Interviewer: The target is a phycobilisome protein from Cyanophyceae: MQAELNELLVQAENRYLQTEELLGFKSYAETLAQRLKIYEFLRDREVVIFQPIADQIQTQFPQEKQERLEQILQQWILIFRHSAMAMLLNDSKYLQERVIDWLLGLVQAHNSQAIDTQVYQLLNTRLNELLSPKALIFLQPFLEQVKTHLLEPGTQKSTR

The starting antibody Fv, numbered sequentially along each chain, is: VH: QVQLVQSGAEVKKPGASVKVSCKASGYSFTFYDMHWVRQAPGQGLEWMGYIDPDNGETNYHQNFKDRVTMTRDTSISTAYMELSRLRSDDTAVYYCARADELIRGQAGLYPWGQGTTVTVSS VL: DIVMSQSPSSLSASVGDRVTITCKSSQSLSDPNINANYLAWYQQKPGKSPKLLIYWDFRSASGVPDRFSGSGSGTDFTLTISSLQPEDFATYYCQQYKSGVTFGQGTKLEIK

Predicted starting complex, target first:
């Protein structure tokens, strides 16, 4: 919504917008109640979502120090909170600029790809257990954005 | 305000069909399943099935599968239930009710329409 | 179908009484992964549509008085009215929504 709003604001400097140009506002308004309900659920049940993930990561990576696993999970909780806000705003640019661009270097430097991939998979499994397919439609674009830009940056081989 | 308003009472002869409408307002019609439940005089609630208004997919109870058709018109936020080959024991109040499908396990039926009385008599 | 059995079929009680209505399902309705149940309770007054009372993790629907509460797990569930009021005269239904929908046969509550 934010990117579409900015484009429309530029056009509205000199004229009123036409009916077709307002469809994005109408669509967002029609889904806002659902987005709010999902956002409030994610906020209120964050522990219910993440405690099983934390337990499974400790079991699956028993050689890792607990402090390292906790740091990685705190990063994923941050990613999750911003993904929920991006879903509420329907704004992928928010998620890209506020979270993904900032974290990309840190994720690469941490050398934690195996753990990050597992946390992402467990998070998707957990969300499928708690949300209907209709609710997941609102979150999936932002979760996929996280996957594409933080977990699938291409091969380890660079074109460098 | 979320509201479901149903069509008026119907009197039918055995063998006929009835089509009941349920107009939704105050929410995004395609994001919630619409259920149909009937209640014969002096009897309990009997679930008939539901429709997903987004894609038109239906799930009918076995007792009605051969005689019921549930449809919708998303342009006017309206669901329909049609019951064919009516019998006298189809005399009942027919309700539409919305299911909240967003969070799993929160699918209580709310709100309900006011009900449509269908009387099947010779 | 998942069978829902309510007990009792009817009862009479006085204002101020504690009333319990039970519902048993033929399959478990609890899901520990969501910490909730695929179970709901409805109130229906004569000539009116059913009204949702209790659902999911036994939360109350909007506008439902605190005297209504739900409990149970697995196959056994209870609706409790802690202090019966005159306006609580109604028929009560339990409902499962784990697989399709099934209602209990109803419990008619009459106020003495």
């Amino acid at each position: 919504m934010q990117a579409e709003l900015n484009e429309l604001l530029v056009q509205a400097e000199n004229r009123y917008l036409q009916t077709e140009e307002l469809l994005g506002f109408k669509s967002y308004a029609e889904t806002l109640a659902q987005r709010l309900k999902i956002y409030e659920f994610l906020r209120d049940r964050e522990v219910v979502i993440f405690q099983p993930i934390a337990d499974q990561i400790q079991t699956q990576f028993p050689q890792e120090k607990q402090e390292r696993l906790e740091q990685i999970l705190q990063q994923w909780i941050l990613i999750f909170r911003h993904s929920a806000m991006a879903m509420l705003l329907n704004d992928s640019k928010y998620l890209q600029e506020r979270v993904i661009d900032w974290l990309l270097g840190l994720v690469q430097a941490h050398n934690s790809q195996a753990i990050d991939t597992q946390v992402y998979q467990l998070l998707n499994t957990r969300l499928n257990e708690l949300l209907s397919p209709k609710a997941l439609i609102f979150l999936q674009p932002f979760l996929e954005q996280v996957k594409t830009h933080l977990l699938e940056p291409g091969t380890q081989k660079s074109t460098r | 305000q979320v509201q479901l308003v149903q069509s008026g009472a119907e009197v039918k002869k055995p063998g006929a069909s009835v089509k009941v409408s349920c107009k939704a307002s105050g929410y995004s019609f395609t994001f919630y399943d619409m259920h149909w439940v009937r209640q014969a005089p002096g009897q309990g609630l009997e679930w008939m099935g539901y429709i997903d208004p987004d894609n038109g997919e239906t799930n009918y109870h076995q007792n009605f599968k051969d005689r019921v058709t549930m449809t919708r018109d998303t342009s006017i936020s309206t669901a329909y239930m049609e019951l064919s080959r009516l019998r006298s024991d189809d005399t009942a109040v027919y309700y539409c009710a919305r299911a909240d499908e967003l969070i799993r396990g929160q699918a209580g039926l709310y709100p309900w329409g006011q009900g449509t009385t269908v009387t099947v008599s010779s | 179908d998942i069978v829902m059995s309510q007990s009792p079929s009817s009862l009479s009680a006085s204002v101020g009484d504690r009333v319990t209505i039970t519902c048993k399902s033929s399959q478990s309705l609890s899901d520990p992964n969501i910490n909730a149940n695929y179970l709901a309770w409805y109130q229906q007054k004569p000539g009116k549509s059913p009204k949702l009372l209790i659902y999911w993790d036994f939360r109350s629907a909007s506008g439902v008085p605190d005297r209504f509460s739900g409990s149970g797990s697995g196959t056994d569930f209870t609706l409790t009215i802690s202090s019966l009021q005159p306006e609580d005269f109604a028929t009560y239904y339990c409902q499962q929504y784990k697989s399709g929908v099934t209602f209990g046969q109803g419990t008619k509550l009459e106020i003495k």

Designer: All structures and binding outcomes here are computed predictions, and none comes from an assay.

Interviewer: True or false: VL W56L would boost affinity for the target.

Designer: False; predicted affinity goes down. In CDR-L2, Trp56 lies against the target's Phe41 and Arg45. Leucine keeps no lasting contact, and neighbouring VL Asp57 loses its salt bridge to Arg45. The broad indole ring probably offers these target side chains a surface that leucine cannot. The starting design remains our template, the best so far.

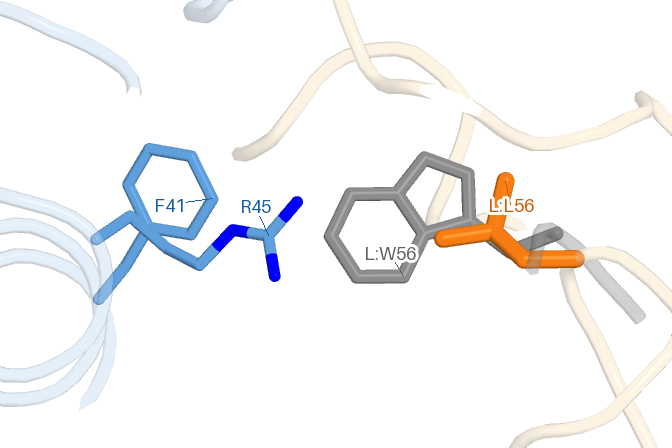
VL W56L near target Phe41 and Arg45, with the old side chain gray, the new one orange and target residues blue. These views use one predicted model apiece and draw its polar contacts as dashes; the text follows the consensus of the predictions, so the two can differ.

Interviewer: Does VH D33Y/E101L weaken or strengthen binding?

Designer: Neither; predicted binding is steady. Asp33 in CDR-H1 only grazes target Lys134, and tyrosine finds no stable partner. In CDR-H3, residue 101 hydrogen-bonds to target Ser132 through its backbone, which leucine does just as glutamate does. Little changes at the interface, and the template stays.

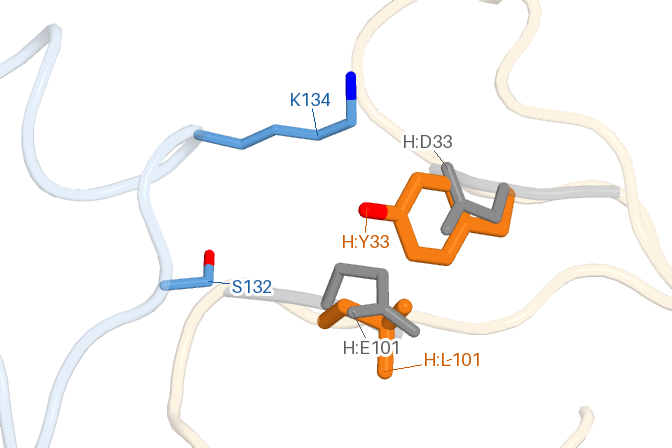
VH D33Y/E101L with target Ser132 and Lys134.

Interviewer: Frankly, is VH F31S/E101P bad news for binding?

Designer: No, the prediction is neutral. Phe31 in CDR-H1 rests against target Thr31, Gln34 and Phe138. Serine keeps only Gln34 but adds a hydrogen bond to it, which may offset the lost ring. Proline at VH 101 preserves the backbone bond to target Ser132. Neither substitution is kept.

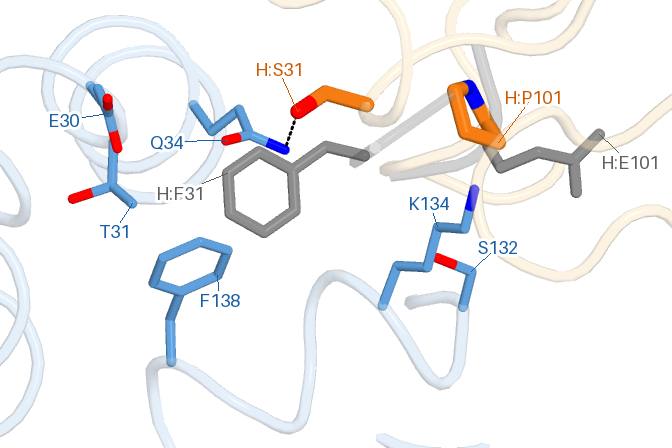
VH F31S/E101P with target Glu30, Thr31, Gln34, Ser132, Lys134 and Phe138.

Interviewer: Should I expect VH L102I with VL I34M to boost binding?

Designer: No, expect a decline. In CDR-H3, isoleucine retains leucine's contacts with target Gln34 and Ala135 and its backbone bonds to Ser132, and also reaches Ile38. In CDR-L1, methionine keeps target Leu130, adding Phe41 and a backbone bond to Arg45. However, VL Trp56 loses both those last partners, and VL Asn33 loses its backbone bond to target Arg126. Methionine may be displacing the tryptophan, though this step cannot separate the two substitutions. Both are dropped.

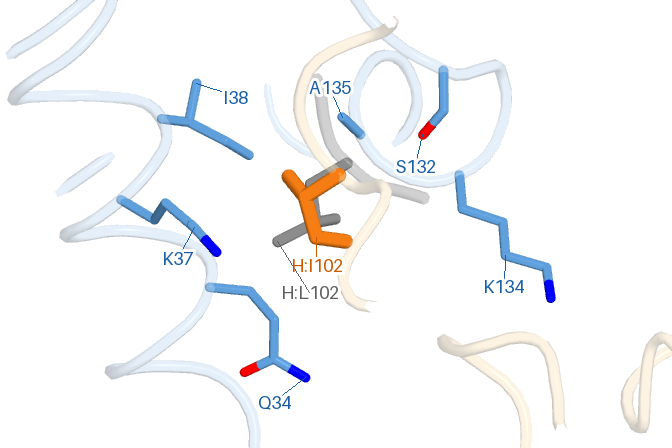
VH L102I with target Gln34, Lys37, Ile38, Ser132, Lys134 and Ala135.

Interviewer: Tell me whether VH Y32H with VL I34H loses or gains affinity relative to the template.

Designer: Neither gain nor loss is predicted, so the template stands. In CDR-H1, His32 turns tyrosine's faint contact with target Gln34 into a hydrogen bond. VL His34 keeps target Leu130 and reaches Phe41, while VL Trp56 and Asn33 lose the same contacts as in the previous step. Those losses therefore need not lower predicted affinity; perhaps the new hydrogen bond compensates here.

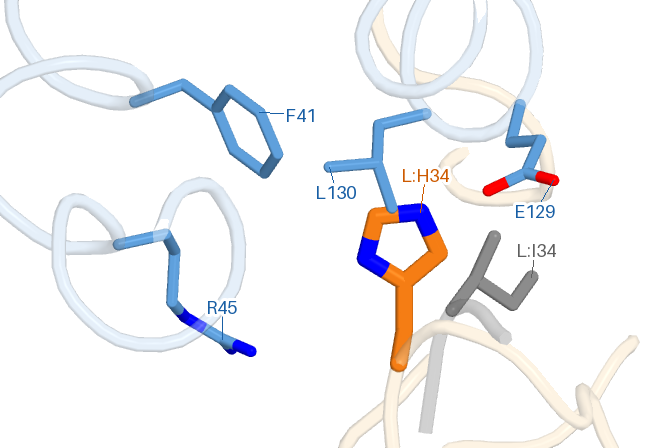
VL I34H with target Phe41, Arg45, Glu129 and Leu130.

Interviewer: True or false: VH S28M/T30V would raise affinity.

Designer: False; computed affinity stays level. Both CDR-H1 positions start out only skimming the target. Met28 now leans on target Glu30 and Thr31, and the Val30 backbone bonds to target Lys134. These contacts may be too peripheral to matter, and the pair is not carried forward.

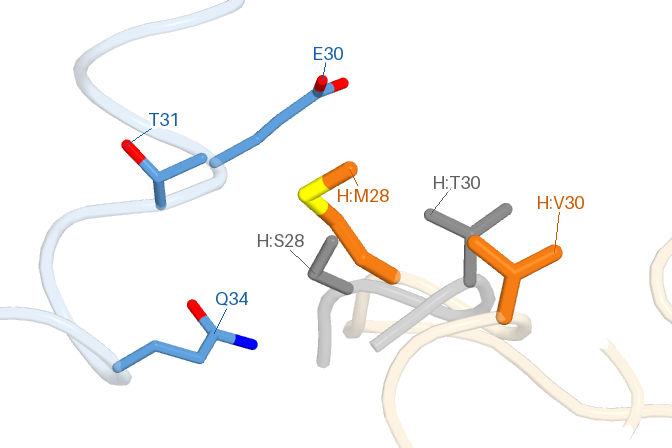
VH S28M/T30V with target Glu30, Thr31 and Gln34.

Interviewer: Does VL N33T weaken or strengthen binding?

Designer: It strengthens predicted binding. This CDR-L1 residue keeps its backbone bond to target Arg126, and threonine adds a close contact with target Glu129. Its branched, methyl-bearing side chain plausibly fits against the glutamate better than asparagine does. As the only change, N33T earns the credit and enters the template.

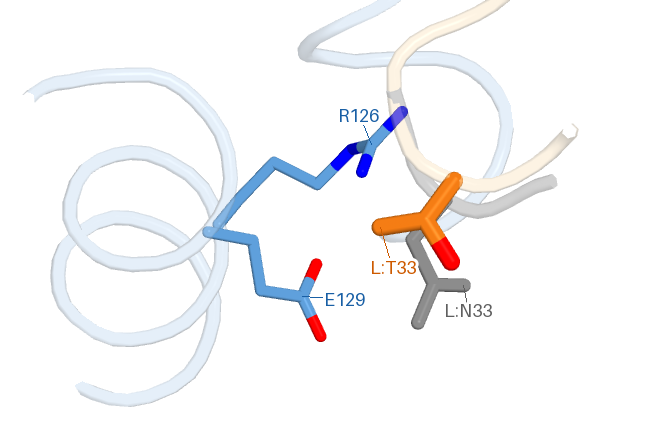
VL N33T with target Arg126 and Glu129.

Interviewer: Is VH E101I with VL P32S bad news for binding?

Designer: No, good news: modelled binding rises. VH Ile101 keeps the backbone bond to target Ser132 and now nestles against Lys134. VH Ser28 gains a hydrogen bond to the backbone of target Glu30, while VH Arg104 slips off Ser132. VL position 32, in CDR-L1, has no persistent contact before or after.

Isoleucine may suit the lysine's hydrocarbon stem. Yet leucine and proline bring no gain in their own pairings, so being nonpolar may not suffice, and P32S could contribute through loop shape. Both substitutions join the template.

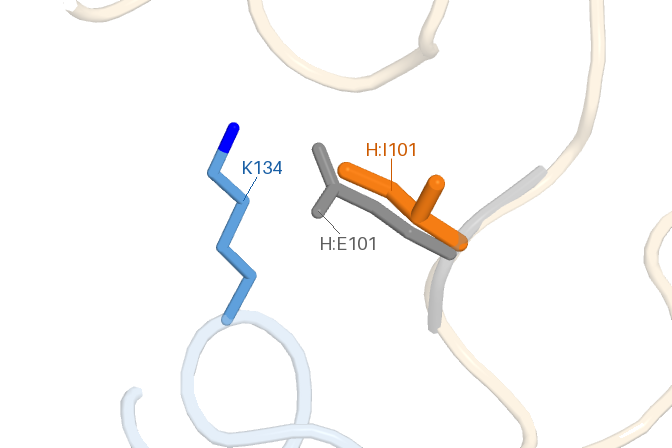
VH E101I with target Lys134.

Interviewer: Should I expect VL N35G/A36L to boost binding?

Designer: No, expect a steep decline. In CDR-L1, the Asn35 backbone bonds to target Arg45, and Ala36 brushes the same residue. Neither replacement holds a contact, although VH Arg104 returns to target Ser132. The loop seems to lose its fit around Arg45, but this step alone cannot say which substitution is responsible. The template is unchanged.

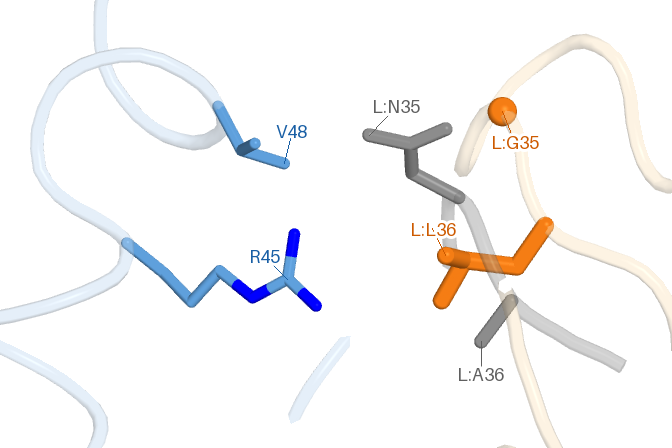
VL N35G/A36L with target Arg45 and Val48.

Interviewer: Does VH D52E with VL N35G lose or gain affinity against the template?

Designer: Neither, by the prediction. VL Gly35 still makes the backbone bond to target Arg45, so the asparagine side chain looks dispensable. In CDR-H2, the longer Glu52 gives up aspartate's salt bridge to target Lys134, and VH Asp54 no longer presses against that lysine. The contacts do not explain why this costs so little. Neither change is kept.

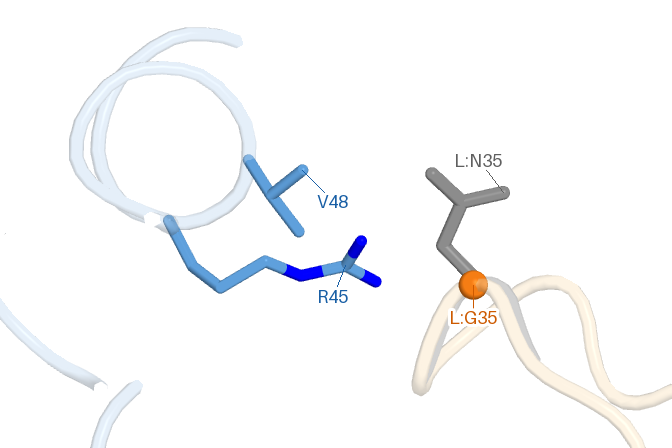
VL N35G with target Arg45 and Val48.

Interviewer: True or false: VL A36L alone would boost affinity.

Designer: False; predicted affinity falls sharply, and the template stays. Like alanine, leucine only grazes target Arg45, but its neighbours suffer. VL Thr33 leaves target Glu129, and VL Asn35 loses its backbone bond to Arg45, though VH Arg104 regains target Ser132. I infer that the extra bulk distorts CDR-L1, which also makes A36L the likely cause of the drop with N35G/A36L.

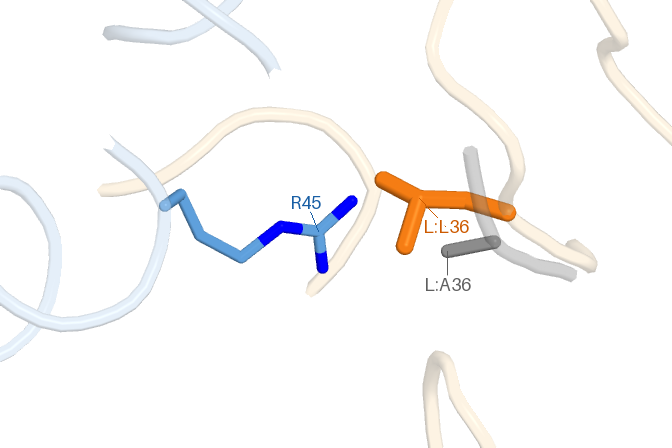
VL A36L with target Arg45.

Interviewer: Does VH D52E with VL A36L weaken or strengthen binding?

Designer: It weakens computed binding. VH Glu52 trades the salt bridge with target Lys134 for a faint touch, and VH Thr30 loses its backbone bond to that lysine. VL Leu36 has no settled contact, and VL Arg59 comes close to target Arg45, where like charges should repel. New contacts from VL Ile34 to target Glu129 and VH Arg104 to target Ser132 apparently cannot compensate. The pair is dropped.

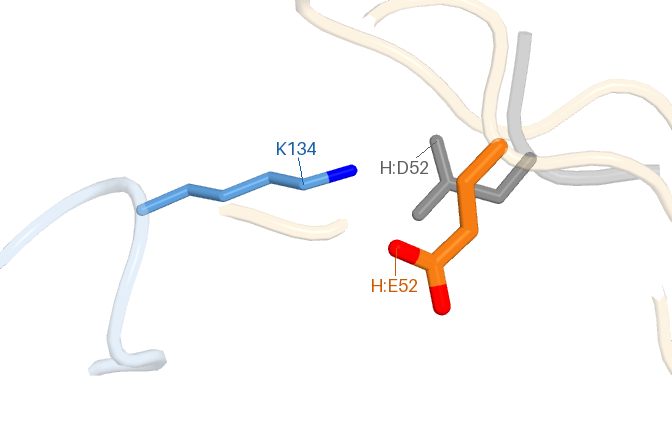
VH D52E with target Lys134.

Interviewer: Plainly, is VH Q106E bad news for binding?

Designer: No, it is predicted to be neutral. Gln106 in CDR-H3 hardly reaches target Lys37, whereas glutamate forms a salt bridge with it, and VH Arg104 again meets target Ser132. VH Asp100 already pairs with that lysine, so another acid may only repay the cost of shedding its water. The template keeps glutamine.

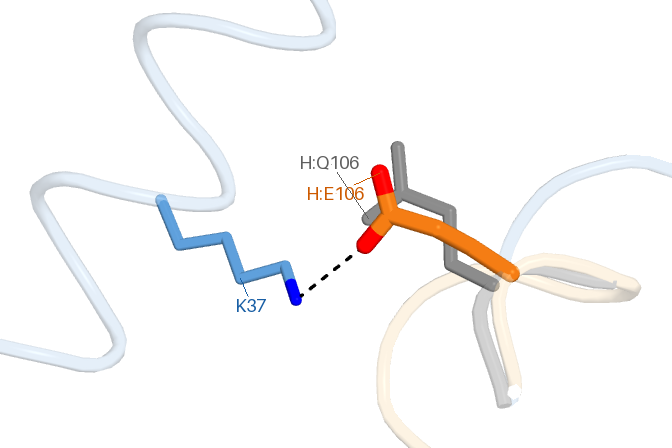
VH Q106E with target Lys37.

Interviewer: Should I expect a boost from VH M34I with VL A36L?

Designer: No, expect a decline. VH position 34, in CDR-H1, does not engage the target with either side chain, and VL Leu36 loses alanine's light touch on target Arg45. VL Thr33 parts from target Glu129, VL Ile34 loses its backbone bond to Arg45, and VL Arg59 approaches that positive charge. VH Ser28 also loses its bond to target Glu30, while VH Arg104 regains Ser132. This again suggests a disturbed CDR-L1, and neither change is kept.

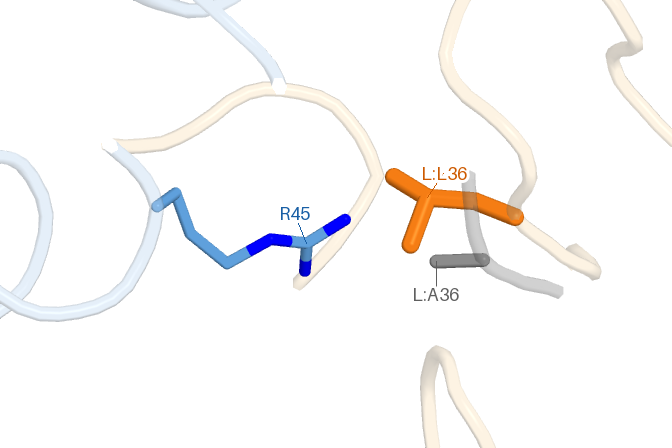
VL A36L, from its pairing with VH M34I, beside target Arg45.

Interviewer: Tell me whether VH L109F with VL A36L loses or gains affinity relative to the template.

Designer: It loses predicted affinity, so the template holds. Neither leucine nor phenylalanine at 109 in CDR-H3 makes a lasting target contact, nor does VL Leu36. VH Arg104 recovers target Ser132, but VL Thr33 loses target Glu129, and VL Ile34 and Asn35 both lose their backbone bonds to Arg45. The contacts do not explain why the decline is milder than with A36L alone.

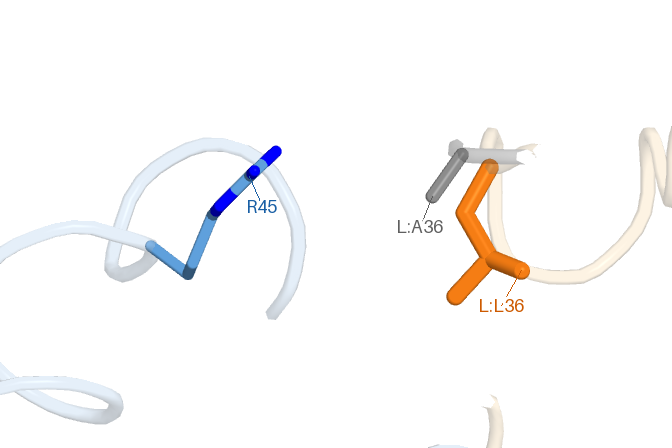
VL A36L, from its pairing with VH L109F, beside target Arg45.

Interviewer: Which design comes out best overall?

Designer: The one carrying VH E101I and VL P32S/N33T. It is predicted to bind better than the start, with moderate confidence in the modelled interface. Its sequence is: VH: QVQLVQSGAEVKKPGASVKVSCKASGYSFTFYDMHWVRQAPGQGLEWMGYIDPDNGETNYHQNFKDRVTMTRDTSISTAYMELSRLRSDDTAVYYCARADILIRGQAGLYPWGQGTTVTVSS VL: DIVMSQSPSSLSASVGDRVTITCKSSQSLSDSTINANYLAWYQQKPGKSPKLLIYWDFRSASGVPDRFSGSGSGTDFTLTISSLQPEDFATYYCQQYKSGVTFGQGTKLEIK

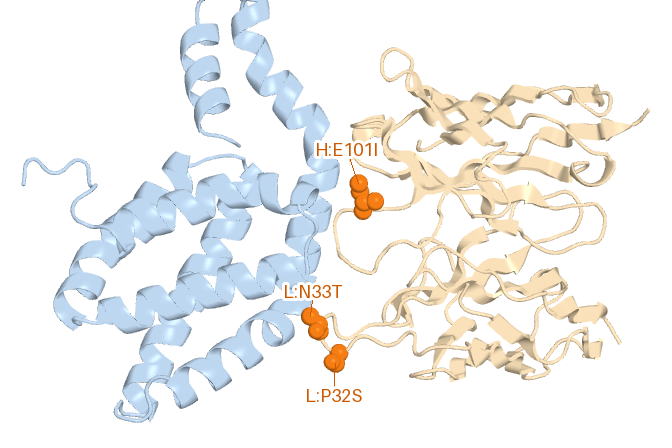
The whole final complex, with the target pale blue, the binder pale orange and the side chains of VH E101I and VL P32S/N33T as orange spheres.

Interviewer: What does this target want from a binder?

Designer: The predictions favor a CDR-H3 that hydrogen-bonds along target residues 128 to 132, through the backbones of VH 101 and 102 and through VH Arg104. Nonpolar side chains fill in alongside: VH Ile101 against target Lys134, Leu102 against Gln34 and Ala135, and Ile103 against Lys37 and Phe41. The gain with Ile101 remains shared with VL Ser32.

Acids meet the target's positive charges, with VH Asp100 at Lys37, VH Asp52 and Asp54 at Lys134, and VL Asp57 at Arg45. An extra acid at Lys37 brings no predicted benefit.

In VL, the predictions favor a compact threonine at 33 against target Glu129, a large aromatic at 56 across target Phe41 and Arg45, and a small residue at 36, which seems to keep the CDR-L1 backbone bonded to Arg45. They argue against leucine at VL 56 and, most consistently, against leucine at VL 36, a position that scarcely meets the target yet appears to set how its neighbours do.